# Side-chain replacements in a minibinder against LexA

The target is the LexA repressor of a Xanthomonadales bacterium.

Target sequence: MQNDAALTRAQYRLLSALRQWQEDGGNPPTLAQLCDYLGLRSKGSMHKQVQALVDAGLVEPMAGLARGVRLTAAAQDARPTLPLLGRIAAGRPIEATFDSERIDIPPSLCPRGHAYVLEVRGESMIDAGILDGDRVIIDADRQARRGDIVVALIDGREATLKRLGRVGPPLVLEAANPNYPAQILDPARVQFQGVLHALWRQY

Starting minibinder sequence: SGKTFEEIAAETAEEAAKKRIPAHQYEALEKLLKERLEREKYTKPVTLAELLQFFQLNKKMDKEMEAEEAAEEAAQ

A model of the two together, with the target as the first chain:
């Protein structure tokens, strides 16, 4: 369990890529394959990042790299987890959850970027298939683009889950429910907190 | 005193940066924020919007540290 490791954003993305690679049943990747996969140009930089994971006990020591970059047994057995930060509803403040529960997620649903989970309240996104009580995985590192479903912070005081329409000016946030009107905003009032990556629902 | 959430969050983010707590360590950041809110006797419930604002402050600090590391590497 690697709860307090000081991994950089790039190192966390590398760890997530290695877990996805293993989930897909592939052989351990080479440094060159990881560079291609992550869009990095320098094997030296990749080596430094892999060594940080070795130092954290997440990757086997690199002596014998002919066999590729391998997760440790402990890292293979650990399920990826994400913090549940709270509930999100259209237009209503909801209490944050301190002492955040960590939620096990399948590796195939874990985004490459840093991520968190929210629980959805209300019906503003039902036409996008997002229902009250759903848990959503938010990729905090992904750049918001038109068509994405985003967590947006408006005026530093309102967090909302909406589809990003026109980026601006004006910036348009759209519900996926005809009973909820679009919000038309000055882009300067809006800070994106991440992009919807996945959701799941239990019965 | 009567510090606002925004003041406490900003001070906490500065402390987290000094302690080199990365922005993705949400639990460590939440613990630090909770301890500081308690110290300041801040009793109002913290909203999700407020918590996300706090994480964005830390993300800004993290980007600044990453830019410094990249500049140092390029200078070698």
């Amino acid at each position: 369990m690697q709860n307090d490791a000081a991994l950089t954003r790039a190192q966390y993305r590398l760890l997530s890529a290695l877990r996805q690679w293993q989930e897909d049943g592939g052989n351990p990747p080479t440094l060159a394959q990881l560079c291609d996969y992550l869009g990095l140009r320098s094997k030296g930089s990749m080596h430094k990042q892999v060594q940080a994971l070795v130092d954290a006990g997440l990757v086997e020591p690199m002596a014998g790299l002919a066999r590729g970059v391998r997760l440790t047994a402990a890292a293979q057995d650990a399920r990826p987890t994400l913090p549940l930060l709270g509930r999100i509803a259209a237009g209503r403040p909801i209490e944050a959850t301190f002492d955040s529960e960590r939620i096990d997620i399948p590796p195939s649903l874990c985004p490459r970027g840093h991520a968190y989970v929210l629980e959805v309240r209300g019906e503003s996104m039902i036409d996008a298939g997002i229902l009250d009580g759903d848990r959503v995985i938010i990729d905090a590192d992904r750049q918001a683009r038109r068509g994405d479903i985003v967590v947006a912070l408006i005026d530093g005081r309102e967090a909302t889950l909406k589809r990003l329409g026109r980026v601006g000016p004006p910036l348009v946030l759209e519900a996926a429910n005809p009973n909820y009107p679009a919000q038309i905003l000055d882009p300067a009032r809006v800070q994106f907190q991440g992009v919807l990556h996945a959701l799941w629902r239990q019965y | 005193s009567g510090k606002t959430f925004e003041e406490i969050a900003a001070e906490t983010a500065e402390e987290a940066a000094k302690k080199r707590i990365p922005a993705h360590q949400y639990e460590a950041l939440e613990k630090l924020l909770k301890e500081r809110l308690e110290r300041e006797k801040y009793t109002k419930p913290v909203t999700l919007a407020e918590l996300l604002q706090f994480f964005q402050l830390n993300k800004k600090m993290d980007k600044e540290m990453e830019a410094e590391e990249a500049a140092e590497e390029a200078a070698q």

Every structure and every effect on binding described here is a computational prediction, not a measurement.

## The binder's helices and the loop at position 25

The first design carries Q25N, L51M and F55Y, and its predicted interaction keeps about the strength of the starting sequence. In the binder's loop, N25 rests against target A5, where glutamine hydrogen-bonds to the backbone of target D4. In the third helix, M51 keeps leucine's contact with target A96 and also reaches F98, while Y55 lies against target L85 as phenylalanine does. These conservative replacements seem tolerated together, but the starting sequence remains the working design, on which new replacements are made.

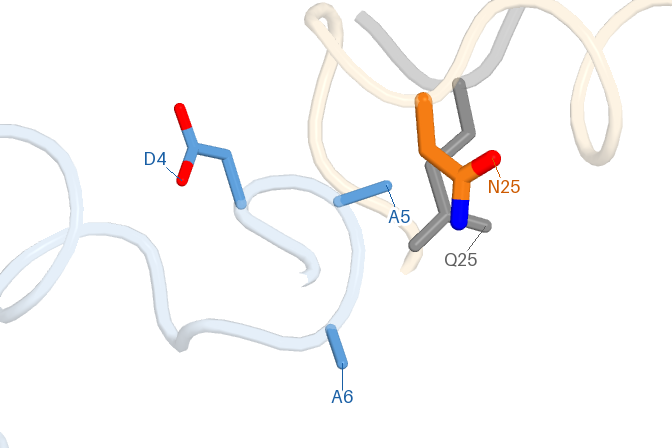
Q25N beside target D4, A5 and A6, with the old side chain in gray, the new one in orange and target residues in blue. Dashes in these pictures mark polar contacts in a single prediction; the text follows the consensus of the predictions, so the two can differ.

A binder carrying E30D, K34I and F55K is predicted to underperform the working design. In the second helix, D30 preserves the contacts with target F98 and S100, whereas I34 stays against F98 but cannot form lysine's salt bridge to target D99. K55 still meets target L85, now placing a charge beside a hydrophobic side chain. Either the missing bridge or the missing ring could account for the decline.

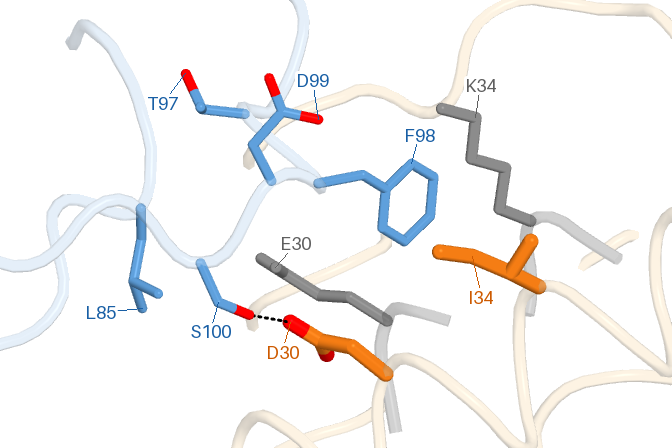
E30D and K34I near target F98, D99 and S100.

With E30D, L37E and L51R, computed affinity is greatly diminished, and no reliable bound arrangement emerges. In the working design, binder L37 covers target F98 and L51 covers target A96. Burying charges on these nonpolar surfaces would carry a desolvation cost, a plausible cause that cannot be assigned to one replacement.

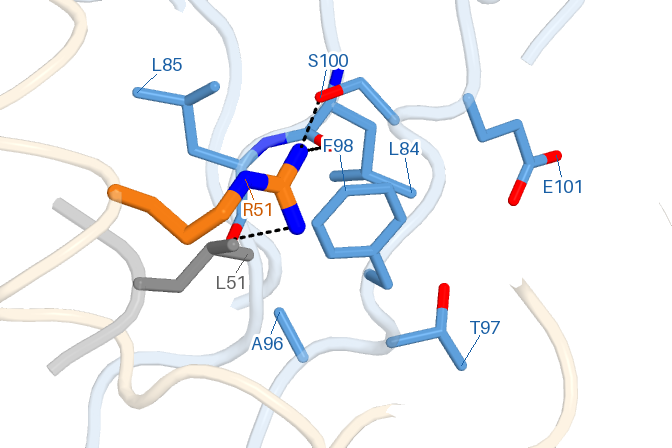
L51R with target L85, A96 and F98.

As a result of K34D, L37K and E73D, predicted affinity falls sharply, and the binder's placement is again uncertain. Binder E73 has no stable target partner in the working design, so the other positions are likelier causes. D34 would face target D99 with a like charge, and K37 would put a charged group where leucine meets target F98.

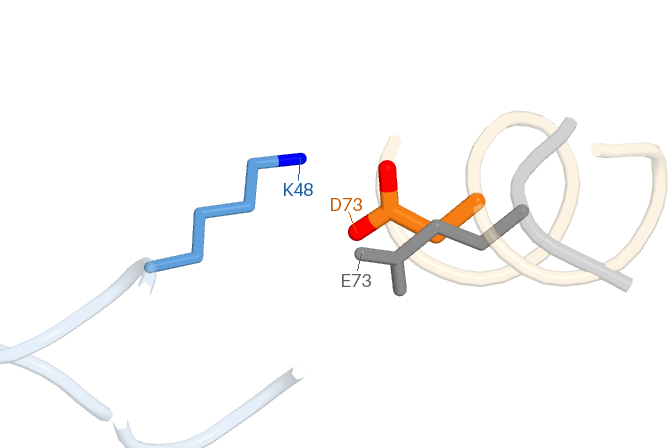
E73D near target K48, with the variant overlaid on the working design's pose.

The modelled interaction of the Q25L and K34Y design loses strength against the working design. L25 exchanges the hydrogen bond to the target D4 backbone for packing against target A5 and Y12. Y34 keeps target F98 but gives up the bridge to D99. Elsewhere, binder L33 leaves target F98, and binder L48 trades target L85 for A159. The new packing apparently does not repay these losses.

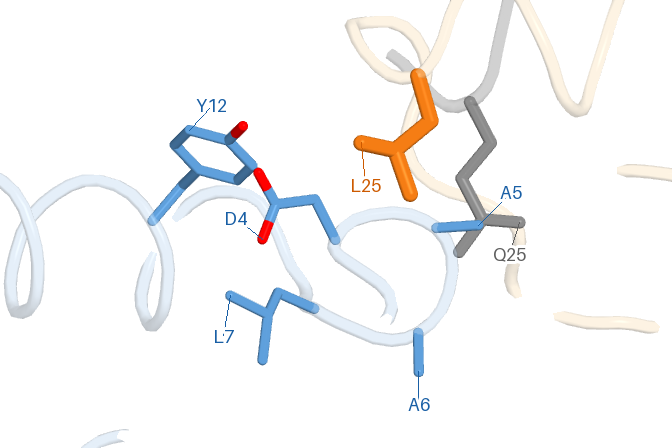
Q25L among target D4, A5 and Y12.

The design with E30D, L33K and K34R is expected to bind far less well than the working design, and it yields no trustworthy complex. All the original side chains lie against target F98. Since E30D and K34R preserve charge, the leading suspect is L33K, which brings a new charge to that aromatic patch, although its effect is not isolated.

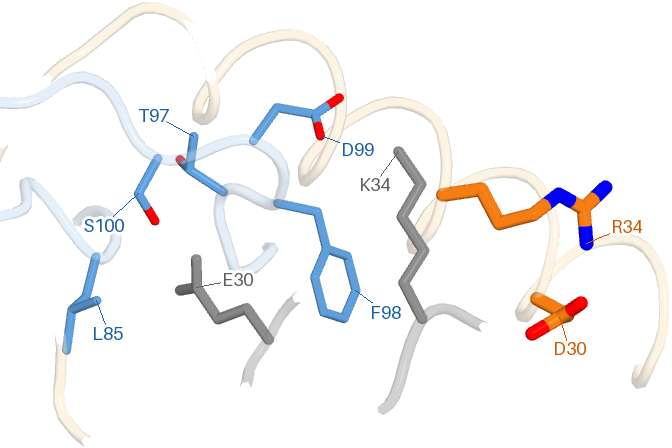
E30D and K34R near target F98, D99 and S100, superimposed on the working design's pose.

## Around target R102 and the flanking loops

For Y26L with E27K, predicted affinity is diminished. At the start of the second helix, tyrosine spans target P83 and Y116, while the smaller leucine reaches only P83. Binder E27 forms a salt bridge with target R102, whereas K27 finds no lasting partner. Charge repulsion and reduced packing may both contribute.

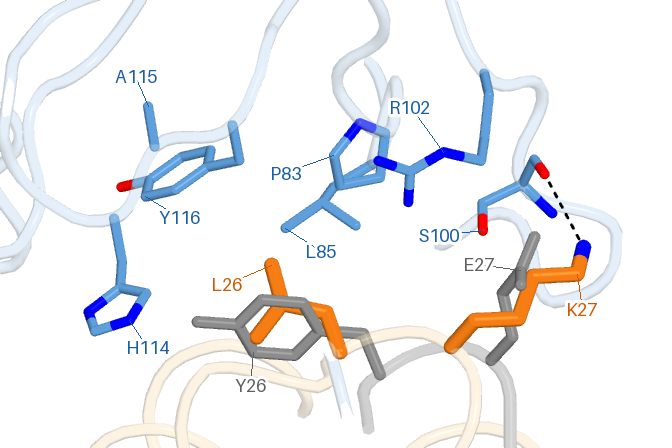
Y26L and E27K with target P83, R102 and Y116.

After Q25N, E30F and F55L, computed affinity holds, and the working design is unchanged. N25 moves the loop's hydrogen bond from the backbone of target D4 to that of A5. F30 loses the bond to target S100 but lies against both L85 and F98, while L55 only grazes L85. Binder L51 also gains these hydrophobic partners, as L33 and L37 withdraw from F98. The new ring at position 30 may compensate for the one removed at 55.

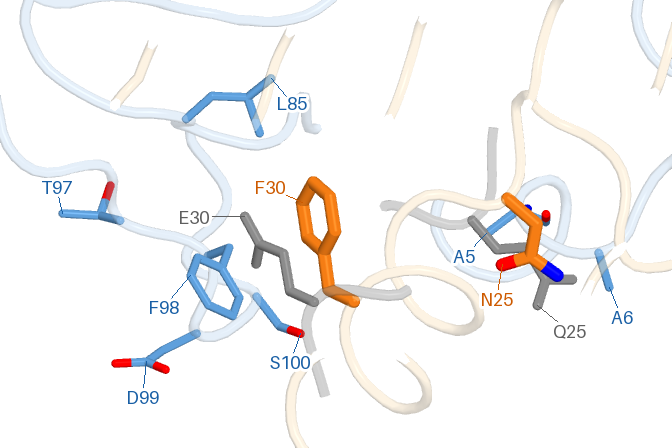
E30F and Q25N with target A5, L85, F98 and S100.

The Q25V, T47I and A49W design loses much of its predicted binding strength and cannot be placed on the target with confidence. In the working design, Q25 bonds to the target D4 backbone, loop residue T47 touches target P93, and A49 sits against target R157 and E158. Tryptophan may be too bulky for the alanine site, but no new contacts are available to support that reading.

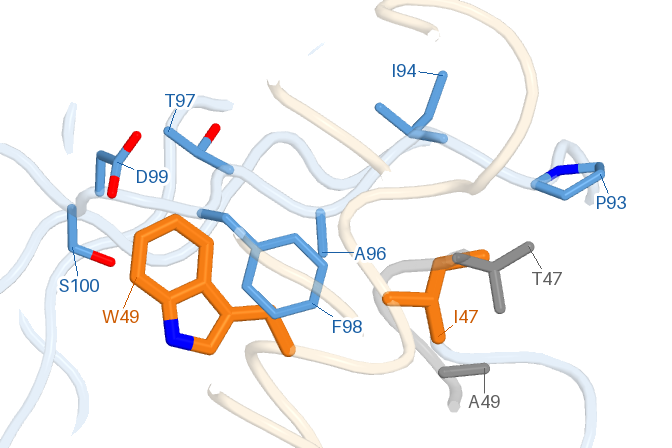
T47I and A49W laid onto the working design's pose, with target P93, I94 and A96.

A binder carrying E27D, K41G and Q56N is predicted to outperform the working design. The shorter D27 keeps the salt bridge to target R102 without glutamate's packing against it. Loop position 41 has no persistent target contact before or after, and position 56 stays at the margin, near target Q191 and Q193. Binder L48 trades target L85 for A159 and Q53 gains target G156, while Q25 and L52 lose packing against target D4 and Y116, respectively. These mixed shifts do not clearly explain the gain. All three replacements enter the working design.

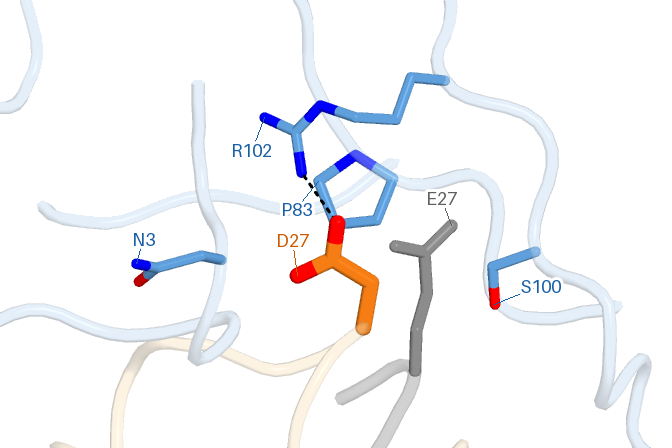
E27D beside target P83, S100 and R102.

## The surface of target A96 and F98

With L37M and L51M, computed affinity improves over the new working design. M37 keeps the contact with target F98, and M51 extends from target A96 to F98 as well. Binder Y26, L48 and L52 gain target L82, L85 and Y116, respectively, although binder H24 leaves target H114 and P22 leaves target Y12. Flexible, nonpolar methionines may fit more closely around the F98 ring. L51M also appears in the first design without a net gain, so the credit belongs to the pair in this setting. Both are carried forward.

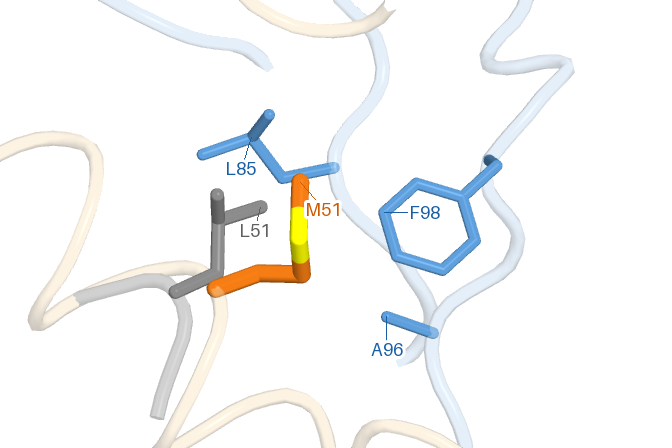
L51M with target L85, A96 and F98.

As a result of D27E, M37E and E69Y, predicted affinity drops steeply, leaving no dependable bound structure. D27E restores the starting partner of target R102, and E69Y alters a third-helix residue that only brushes target A10. M37E is the likeliest cause, since every design with a charge at this position beside target F98 fares much worse, though always in the company of other replacements.

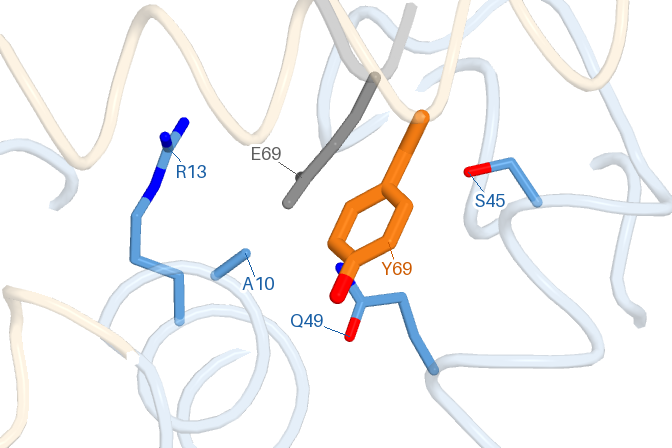
E69Y near target A10, R13 and S45.

## Along the binder's third helix

The modelled interaction of the Y26W and L48Y design is far weaker than that of the working design, and its geometry is unresolved. Binder Y26 ordinarily fits against target L82, P83 and R102. L48 nestles among target L85, I88, L118 and A159 while its backbone hydrogen-bonds to that of I94. Larger rings could overfill either site, and crowding at 48 might also disturb the backbone pairing.

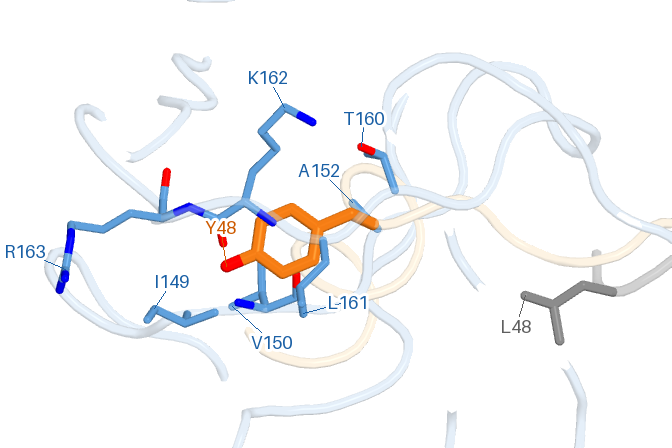
L48Y overlaid on the working design's pose, with target V150, A152 and L161.

The binder with F55L and E69Y is predicted to fall far short of the working design. F55 lies among target L85, H114, A115, Y116 and A140, whereas leucine scarcely reaches L85. Y69 loses glutamate's faint contact with target A10. Binder L52 and K59 also lose packing against target Y116 and H114, and new contacts elsewhere seem not to compensate. An underfilled site at position 55 is the most direct interpretation.

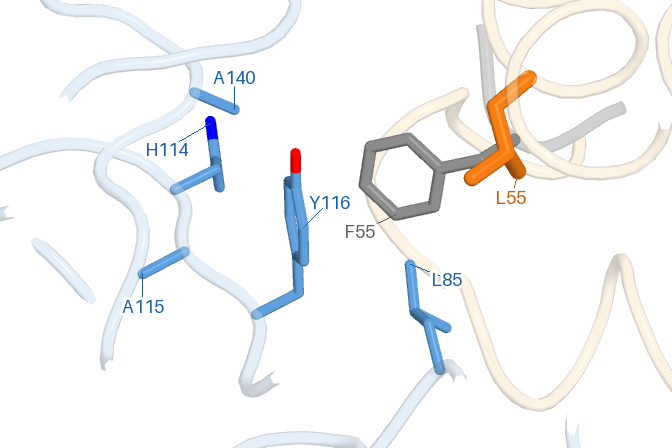
F55L among target L85, H114, A115, Y116 and A140.

With R20N and E66D, predicted affinity is retained. Loop residue R20 only skims target R9, and asparagine makes no regular contact. D66 keeps glutamate's salt bridge to target R13 and adds another to R9. The extra pairing brings no evident benefit, perhaps because water competes for such charges, and neither replacement is kept.

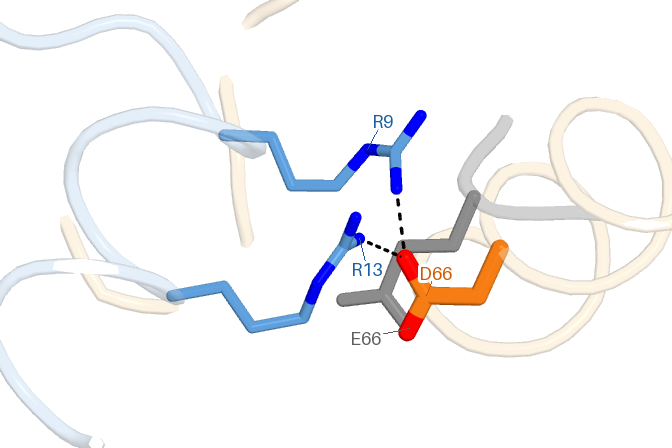
E66D with target R9 and R13.

Following L52H and F55L, computed affinity decreases greatly. H52 retains leucine's partners, target Y116 and Q193, though it is more polar. L55 again gives up nearly all the ring's packing, and binder K59 loses both target H114 and its hydrogen bond to the A140 backbone. This repeated loss implicates F55L. Its earlier tolerance occurs in a different background that includes E30F, which may supply substitute packing.

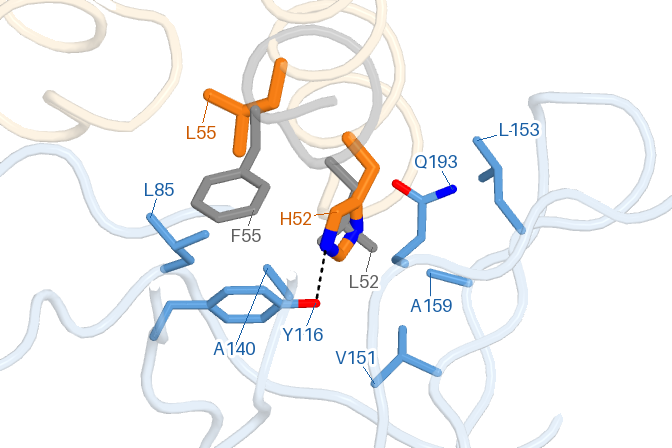
L52H and F55L with target L85, Y116, A140 and Q193.

## The interface as a whole

The best design carries E27D, L37M, K41G, L51M and Q56N. It is predicted to bind far better than the starting sequence, through a confidently modelled interface.

Final sequence: SGKTFEEIAAETAEEAAKKRIPAHQYDALEKLLKERMEREGYTKPVTLAEMLQFFNLNKKMDKEMEAEEAAEEAAQ

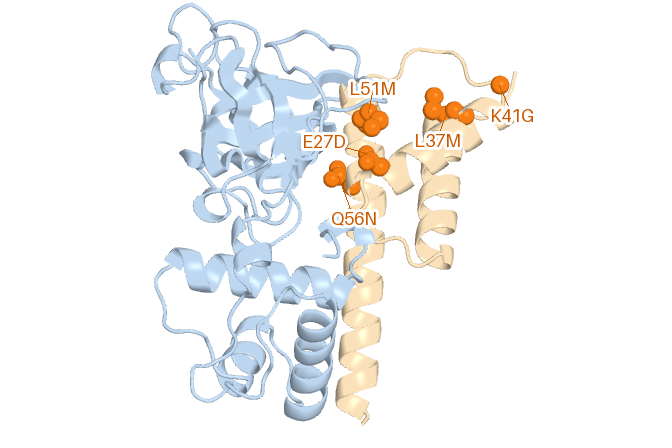
The final complex, with the target in pale blue, the binder in pale orange and side chains that differ from the start as orange spheres.

The predictions favor a hydrophobic center, although combined replacements make each position's role an inference. Binder L33, M37 and M51 surround target F98, with methionine at 37 and 51 preferred as a pair. Binder V46 and L48 pair their backbones with target A96 and I94. Leucine appears to suit positions 48 and 52, a small side chain 49, tyrosine 26, and an aromatic ring 55, beside target L85 and Y116.

Around this center, the predictions favor complementary charges: an acid at binder position 27 for target R102, lysine at 34 for target D99, lysines at 59 and 63 for target D141, and acids at 62 and 66 for target R9 and R13. They disfavor designs that place charges at 33, 37, 51 or 55, reverse the charge at 27 or 34, put bulky rings at 48 or 49, or remove the ring at 55 without supplying other packing nearby.